# Binding an XRE Family Transcriptional Regulator: A Minibinder Case Study

The target is an XRE family transcriptional regulator from Bacteria.

Target sequence: MLKKSTDELMNELLKANNISDYLKENSQYMVSDEISTYLTNIIAKKGLVKSEVIKKTELSEIMGYQIFSGARRPSRDSLICICNAMGMDMEETQSMLKIAGFSALYPKIVRDSVIIKGISDGLSVPQINDALYNRGEKTLNEKSV

Starting binder, the first template: SQEEFDRLVLSLAPRIVIEGEYSRAGKRRALRILRKVLRSKKVSASVKAQIRALIRGTEKALQ

Modelled complex:
């Protein structure tokens, strides 16, 4: 599902003759802010600095800020990076994946088991990526072939 | 209503700034959109004042 950019949403708002129609057409975007709101609340709850969290994700800074602002819906792997960078444990991470509508980490899938072990061992995103690479698995920050 | 329109503008404007904050090109894109908001006759004077504050902050970050 393609997300409208915040620029597009603003341009449409400025041209809209009927706010109700605008909201109906863009209701999915208003709901998708839930991920960004939830992530922002976790930052506040844990006393984290958003810019430092984004650096730890190994995502591009633009992508990280877009995800936190609600302008971009994260991929499953990007969300795992964000959860890890915020210091979330396995239970918190699985809950966040479920809230975002992604499949849970499942230990009978080899790639997921490496990620689960990394989270359980308190590994950083780069360290989890090293473990994935050493097993011949796609890293969290790598595009599919 | 005018209140609902104004709230939506103020909801989106900070997101435009945050999304563009990473690069000089992003900041310039944010400024272009925010200046379009100032030119709109639909936007109330109160909202425009807040938009001007966002513009000033983004311009300072480009220095």
């Amino acid at each position: 599902m393609l997300k409208k950019s915040t620029d597009e949403l603003m341009n449409e708002l400025l041209k809209a003759n009927n706010i109700s129609d605008y909201l109906k057409e863009n209701s999915q975007y208003m709901v998708s802010d839930e991920i960004s709101t939830y992530l922002t609340n976790i930052i506040a709850k844990k006393g984290l600095v958003k810019s430092e969290v984004i650096k730890k994700t190994e995502l591009s800074e633009i992508m990280g800020y877009q995800i936190f602002s609600g302008a971009r819906r994260p991929s499953r792997d990007s969300l795992i990076c964000i959860c890890n960078a915020m210091g979330m444990d396995m239970e918190e991470t699985q809950s966040m994946l479920k809230i975002a509508g992604f499949s849970a980490l499942y230990p009978k899938i080899v790639r997921d088991s490496v990620i689960i072990k990394g989270i359980s061992d308190g590994l950083s995103v780069p360290q989890i990526n090293d473990a994935l690479y050493n097993r011949g698995e796609k890293t969290l920050n790598e595009k599919s072939v | 209503s005018q209140e609902e329109f104004d709230r939506l503008v103020l909801s989106l404007a900070p997101r435009i700034v945050i999304e563009g904050e990473y690069s000089r090109a992003g900041k310039r894109r944010a400024l272009r959109i925010l200046r379009k908001v100032l030119r709109s006759k639909k936007v109330s004077a109160s909202v425009k004042a807040q938009i001007r504050a966002l513009i000033r902050g983004t311009e300072k970050a480009l220095q």

All structures and binding outcomes described here are computed predictions; none has been measured.

## F5Y/E19P

Both swaps fall in the binder's helix 1. In the template, Phe5 packs against target Leu13, Leu14 and Ile19, while Glu19 hydrogen-bonds to target Thr6. With F5Y/E19P, the predicted association with the target seems to deteriorate, and the template stays. Neither new side chain can be placed reliably. A likely reason is that proline, which has no side-chain polar group, cannot replace the glutamate's hydrogen bond.

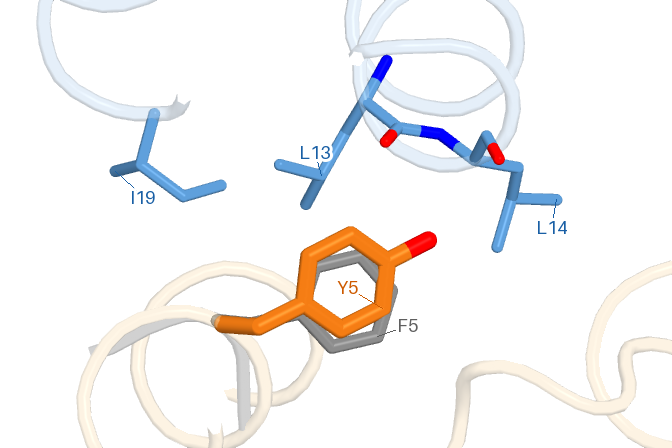
F5Y, with the variant laid onto the earlier design's pose: old side chain gray, new one orange, target Leu13, Leu14 and Ile19 blue. These views use one predicted model apiece and draw its polar contacts as dashes; the text goes by what most predictions agree on, which may be fewer bonds.

## L12I/Y22R

Leu12, in helix 1, packs on target Thr6, Leu9 and Met10. Tyr22, in the loop that follows, has no steady partner. L12I/Y22R was evaluated for its effect on binding, and the predicted call is neutral; the template is unchanged. Ile12 keeps Leu9 and Met10 but loses Thr6, which binder Arg15 now contacts instead. Arg22 finds no steady contact. Isoleucine is as greasy as leucine, which probably explains why so little changes.

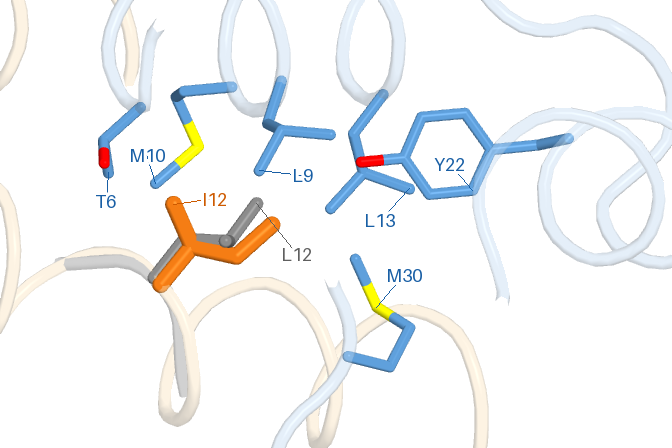
L12I, with the old binder laid onto the new pose, beside target Thr6, Leu9, Met10, Leu13, Tyr22 and Met30.

## E19H/Y22N/I33H

Glu19 again offers its hydrogen bond to target Thr6, and Tyr22 is idle. Ile33, in helix 2, packs on target Asp7 and Met10. The binder with E19H/Y22N/I33H should, by prediction, bind less avidly than the template, which is retained. None of the three new residues has a dependable modelled position. One plausible cost is the polar histidine at 33, a poorer match for Met10 than a greasy side chain.

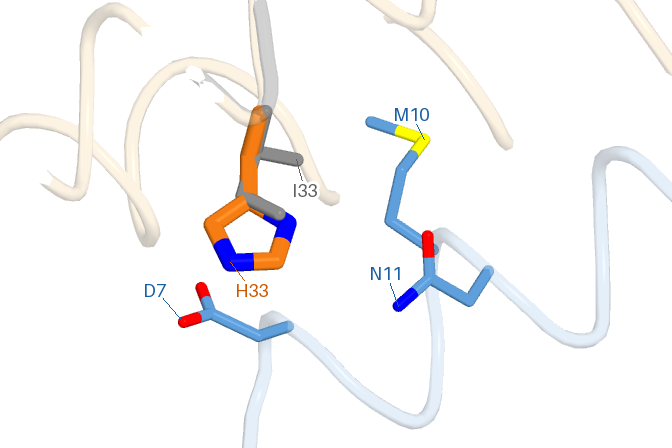
I33H, with the variant laid onto the earlier design's pose, near target Asp7, Met10 and Asn11.

## F5T/Y22H/I33F/V37F

Here Phe5 leaves its leucine and isoleucine neighbors, Tyr22 changes in the loop, and two helix 2 residues become phenylalanine: Ile33, which touches target Asp7 and Met10, and Val37, which touches Met10. For binding to the target, F5T/Y22H/I33F/V37F is predicted to be detrimental, so nothing is carried forward. The new contacts cannot be modelled with confidence. Size is a reasonable suspect: threonine gives up much of Phe5's greasy surface, while two bulky rings may crowd Met10.

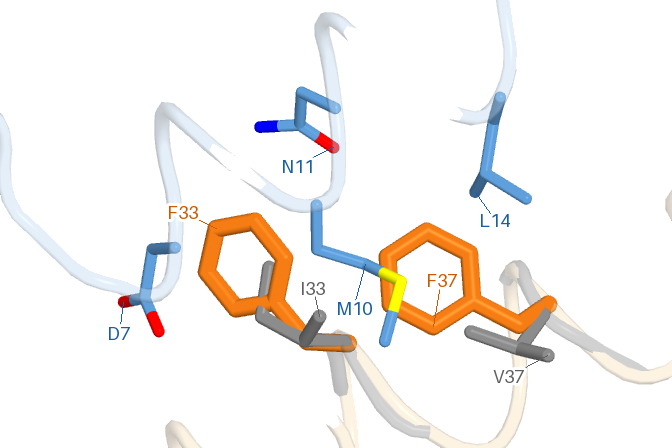
I33F and V37F, with the variant laid onto the earlier design's pose, near target Asp7, Met10, Asn11 and Leu14.

## R15N/I18A/E19L

All three positions lie in helix 1. Arg15 only grazes target Thr6, Tyr29 and Ser69, Ile18 grazes Ser69, and Glu19 hydrogen-bonds to Thr6. Against the target, the R15N/I18A/E19L form is predicted to perform worse than the template, which stands. No trustworthy placement emerges for the new side chains. Leucine cannot hydrogen-bond through its side chain, so losing the link to Thr6 is a likely contributor.

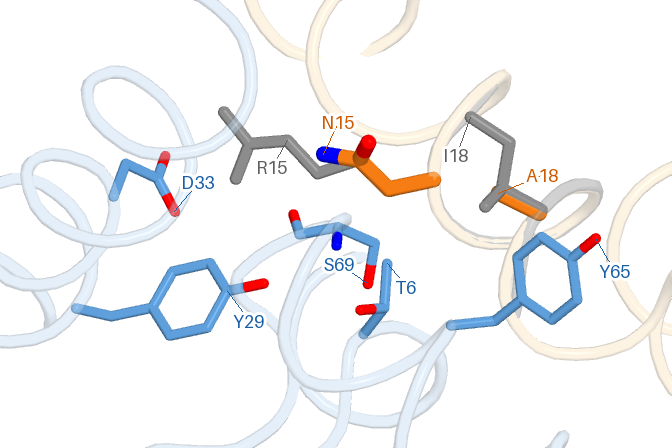
R15N and I18A, with the variant laid onto the earlier design's pose, near target Thr6, Tyr29, Asp33, Tyr65 and Ser69.

## I18S/E21G/Y22D

Ile18 and Glu21, near the end of helix 1, make only glancing contact with target Ser69 and Tyr65 respectively; Tyr22 has no steady contact. With I18S/E21G/Y22D, the predicted association seems to hold, and the template is kept. Ser18 now packs on target Thr40, Asp22 brushes Val49, and Gly21 touches nothing steadily. Binder Pro14 and Val17 gain Asn41 and Ala44. The original residues contributed little contact here, which may be why replacing them costs little.

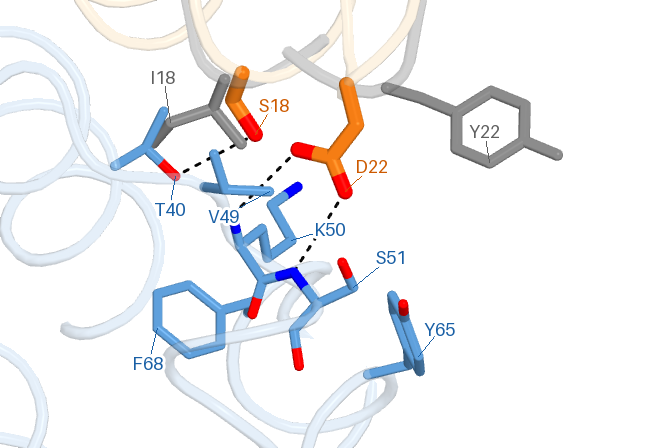
I18S and Y22D, with the old binder laid onto the new pose, near target Thr40, Val49, Lys50, Ser51, Tyr65 and Phe68.

## P14A/I18V/L54Y

Pro14 in helix 1 and Leu54 in helix 3 have no steady target contact, and Ile18 merely grazes Ser69. P14A/I18V/L54Y was evaluated for its effect on binding, and the predicted call is favorable: all three swaps enter the template. Ala14 packs on target Lys98, Val18 on Ile99, and Tyr54 lightly touches Lys98. Leu12 adds Leu13 and Arg15 adds Thr6, though Lys36 loses Leu14. Alanine also suits a helix better than proline, a possible part of the gain.

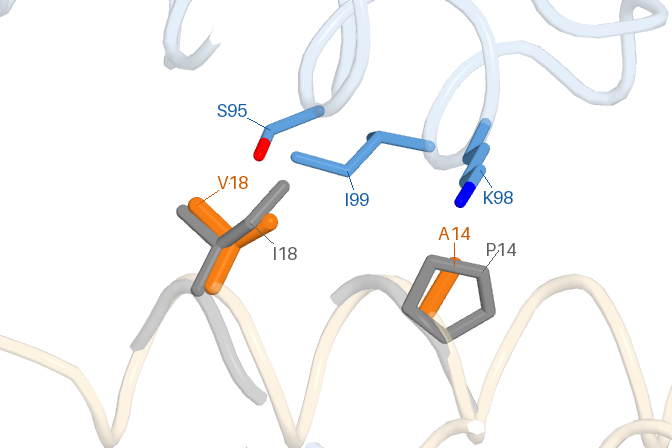
P14A and I18V, with the old binder laid onto the new pose, near target Ser95, Lys98 and Ile99.

## F5Y/L8M/V9I/K42Y

Three swaps alter the greasy face of helix 1: Phe5 packs on target Leu13 and Ile19, Leu8 on Leu13, Ile19 and Leu23, and Val9 on Met10 and Leu13. The fourth replaces loop residue Lys42, whose side chain hydrogen-bonds to the backbone of target Leu14 and Ala16. The binder with F5Y/L8M/V9I/K42Y should, by prediction, bind less avidly than the template, which remains. The new contacts are unresolved. Tyrosine lacks lysine's positive charge and flexible chain, so K42Y may forfeit those backbone bonds.

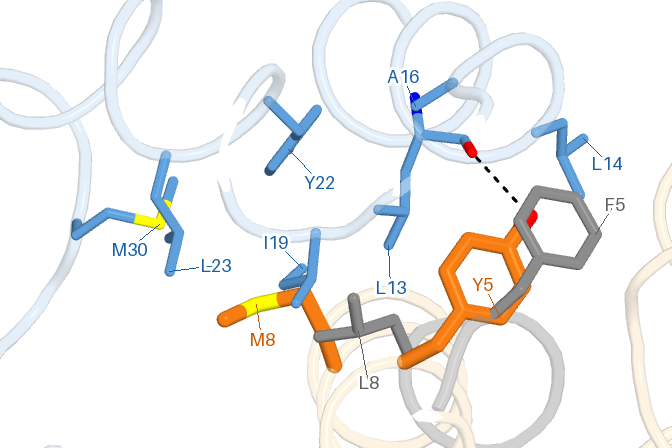
L8M and F5Y near target Leu13, Leu14, Ala16, Ile19, Tyr22, Leu23 and Met30.

## L12I/E19V

Leu12 now packs on target Thr6, Leu9, Met10 and Leu13. Glu19 hydrogen-bonds to Thr6, although it also sits near the like-charged target Glu34. For binding to the target, L12I/E19V is predicted to be strongly detrimental, and the template stays. Neither new residue is placed confidently. L12I was neutral beside Y22R in the starting design, so suspicion leans toward E19V, whose greasy side chain cannot hydrogen-bond; the changed template leaves some doubt.

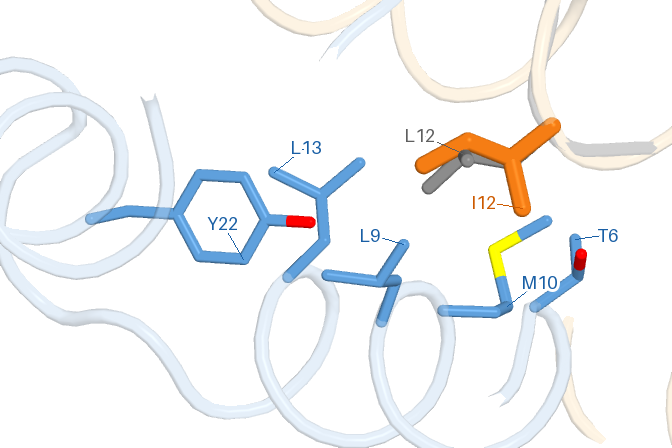
L12I, with the variant laid onto the earlier design's pose, near target Thr6, Leu9, Met10, Leu13 and Tyr22.

## E4Y/E19K/K42G/V43I

Glu4 packs on target Ile19, Glu19 bonds to Thr6 near Glu34, Lys42 holds the backbone of Leu14 and Ala16, and Val43 grazes Leu14. Against the target, the E4Y/E19K/K42G/V43I form is predicted to perform far worse than the template, which is kept. No new contact is modelled reliably. E19K removes the like-charge clash with Glu34, yet that evidently does not rescue the combination; glycine's missing side chain at 42 is one probable loss.

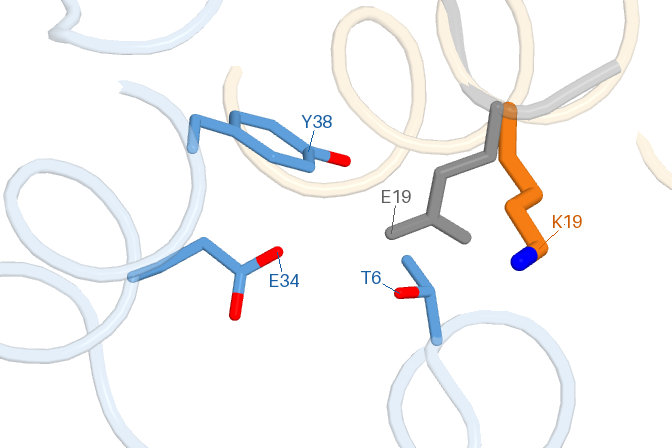
E19K, with the variant laid onto the earlier design's pose, near target Thr6, Glu34 and Tyr38.

## S11E/E21Q/T58I

Ser11 in helix 1 only brushes target Val31 and Ile99; Glu21 and helix 3 residue Thr58 lack steady contacts. With S11E/E21Q/T58I, the predicted association seems to improve, and all three swaps join the template. Glu11 packs on target Thr37. Gln21 packs on Val49, and its side chain hydrogen-bonds to the backbone of Leu48 and Lys50. Val17 gains Ala44, and Val18 gains Ile43 and Ala44. The new polar contacts at 21 are a likely help, while Ile58 still touches nothing steadily.

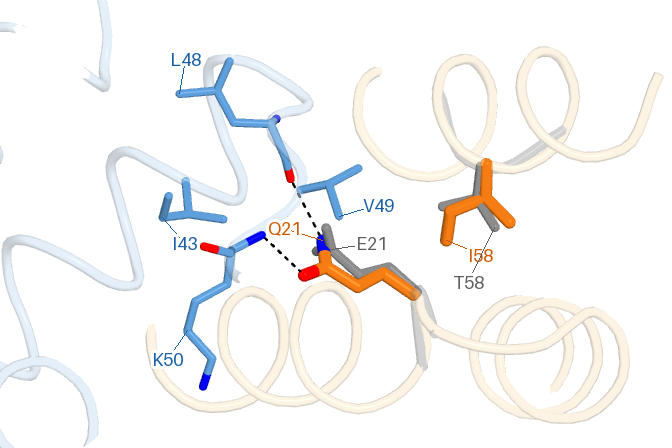
E21Q and T58I, with the old binder laid onto the new pose, near target Ile43, Leu48, Val49 and Lys50.

## Y22D/R56A

In this template, Tyr22 hydrogen-bonds to the backbone of target Ser51, whereas Arg56 in helix 3 has no steady contact. Y22D/R56A was evaluated for its effect on binding, and the predicted call is favorable; both swaps are carried forward. Asp22 merely brushes Val49, and Ala56 stays clear of the target. The contacts do not explain this gain, since a hydrogen bond disappears.

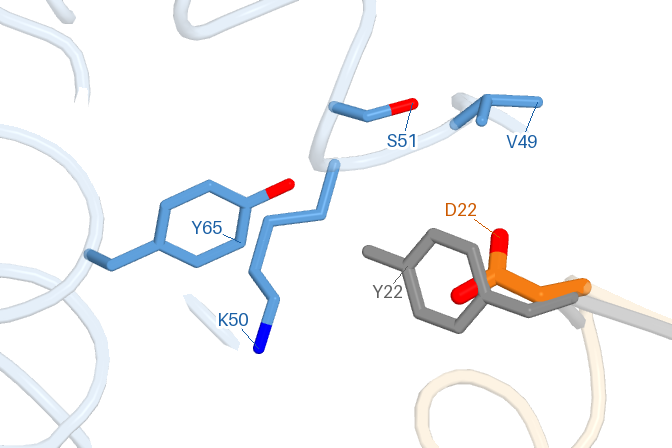
Y22D near target Val49, Lys50, Ser51 and Tyr65.

## E11H/D22P/S40N/K42R

Glu11 packs on target Thr37, Asp22 brushes Val49, and loop residue Ser40 brushes Leu14. Lys42 now hydrogen-bonds to the backbone of Leu14, Lys15 and Ala16. The binder with E11H/D22P/S40N/K42R should, by prediction, bind less avidly than the template, which is unchanged. His11 keeps Thr37, and Asn40 gains a hydrogen bond to the backbone of Leu14. Arg42, however, retains only Ala16. Positive charge alone apparently does not reproduce lysine's fit, a probable part of the loss.

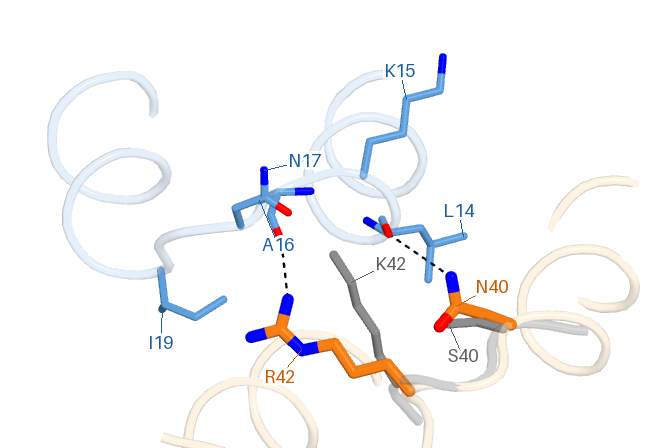
K42R and S40N near target Leu14, Lys15, Ala16, Asn17 and Ile19.

## V17L/R28H/A30S/I33V

Val17 packs on target Ala44 and Ile33 on Asp7 and Met10; Arg28 and Ala30, in helix 2, touch nothing steadily. For binding to the target, V17L/R28H/A30S/I33V is predicted to be beneficial, and all four swaps enter the template. Leu17 and Val33 keep their predecessors' partners, while His28 and Ser30 remain without any. Arg15 gives up Thr6 but hydrogen-bonds to Ser36 and Thr37 and packs on Thr40. Those added polar contacts may account for some of the gain.

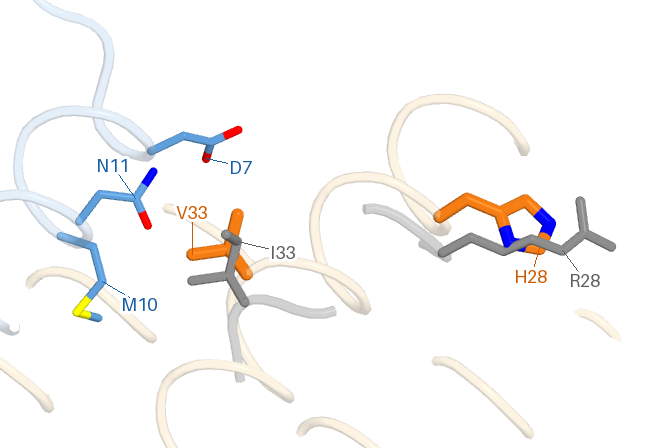
I33V and R28H near target Asp7, Met10 and Asn11.

## E11M/Q21E/K36Y

Glu11 packs on target Thr37. Gln21 packs on Val49 and holds the backbone of Leu48 and Lys50. Lys36, in helix 2, hydrogen-bonds to Asn11 and packs on Leu14. Against the target, the E11M/Q21E/K36Y form is predicted to perform far worse than the template, which stays. The pose shifts: Met11 meets Met30 and Asp33, Tyr36 keeps only Leu14, and Arg15 loses Ser36 and Thr37. Glu21 forms a salt bridge with Lys50 and packs on Tyr65, but this one charge pair seems not to offset the polar contacts lost.

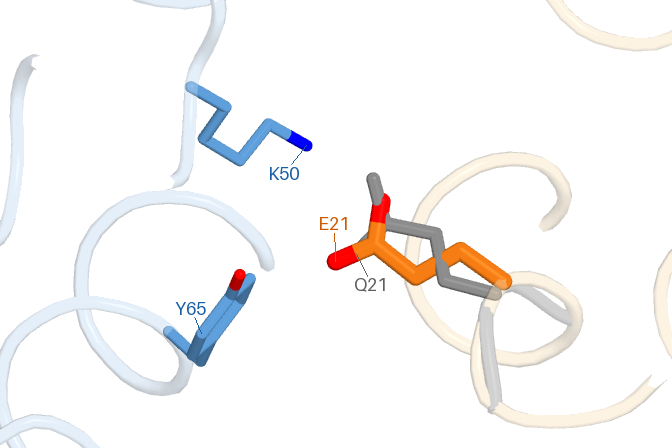
Q21E, with the old binder laid onto the new pose, near target Lys50 and Tyr65.

## E4R/V18I/K42Y

Glu4 packs on target Ile19; Val18 packs on Thr40, Ile43, Ala44 and Lys50; Lys42 hydrogen-bonds to the backbone of Leu14, Lys15 and Ala16. With E4R/V18I/K42Y, the predicted association seems to deteriorate greatly, and the template is retained. Arg4 only grazes Ile19, Ser20 and Leu23, Ile18 loses Thr40, and Tyr42 barely reaches Leu14. Losing lysine's three backbone partners is the likeliest single cost, though the swaps were not separated.

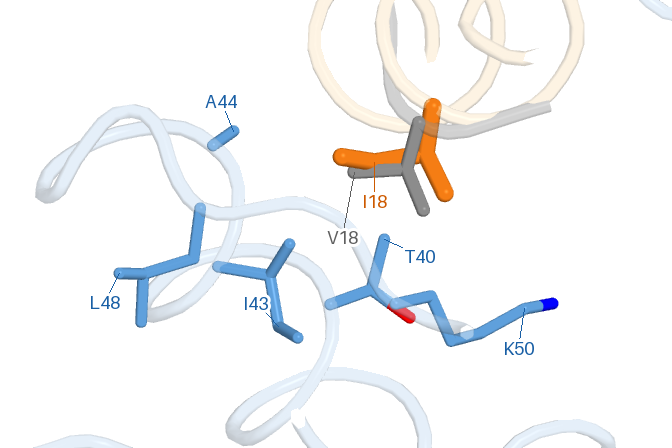
V18I near target Thr40, Ile43, Ala44, Leu48 and Lys50.

## The final design

The best design overall is the template completed by V17L/R28H/A30S/I33V, predicted to bind far more strongly than the starting binder.

Final sequence: SQEEFDRLVLELAARILVEGQDSRAGKHRSLRVLRKVLRSKKVSASVKAQIRAYIAGIEKALQ

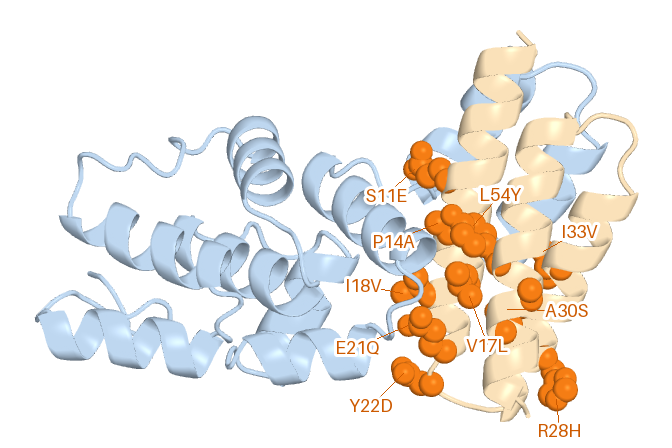
The whole final complex, target pale blue and binder pale orange, with side chains that differ from the start as orange spheres.

## What this target wants from a binder

The predictions favor a greasy face on helix 1. Phe5, Leu8, Val9 and Leu12 meet target residues including Leu9, Met10, Leu13 and Ile19, and Ile16 adds to the contact with Met10. Leucine or isoleucine may serve at 12. Tyrosine or threonine at 5 appears only in weaker combinations. On helix 2, position 33 favors a modest aliphatic side chain beside Met10: valine sits in the best design, while histidine and phenylalanine appear in losing ones.

Polar anchors look equally important. Glu19 pairs with Thr6, and every design that replaces it is predicted to be worse, whether with proline, histidine, leucine, valine or lysine. Lys42 holds target backbone, and tyrosine, glycine and arginine all accompany losses there. Lys36 reaches Asn11, Gln21 reaches the backbone around Val49, and Arg15 reaches Ser36 and Thr37; keeping these is the safer choice.

Near the end of helix 1, small or medium greasy residues at 17 and 18 suit Ala44 and Ile43. Position 22 tolerates change, and aspartate there is compatible with the best result. What to avoid is trading an anchor for bulk, or for a new charge that leaves existing contacts behind. Most swaps were tested together, so these remain leanings rather than proven rules for single positions.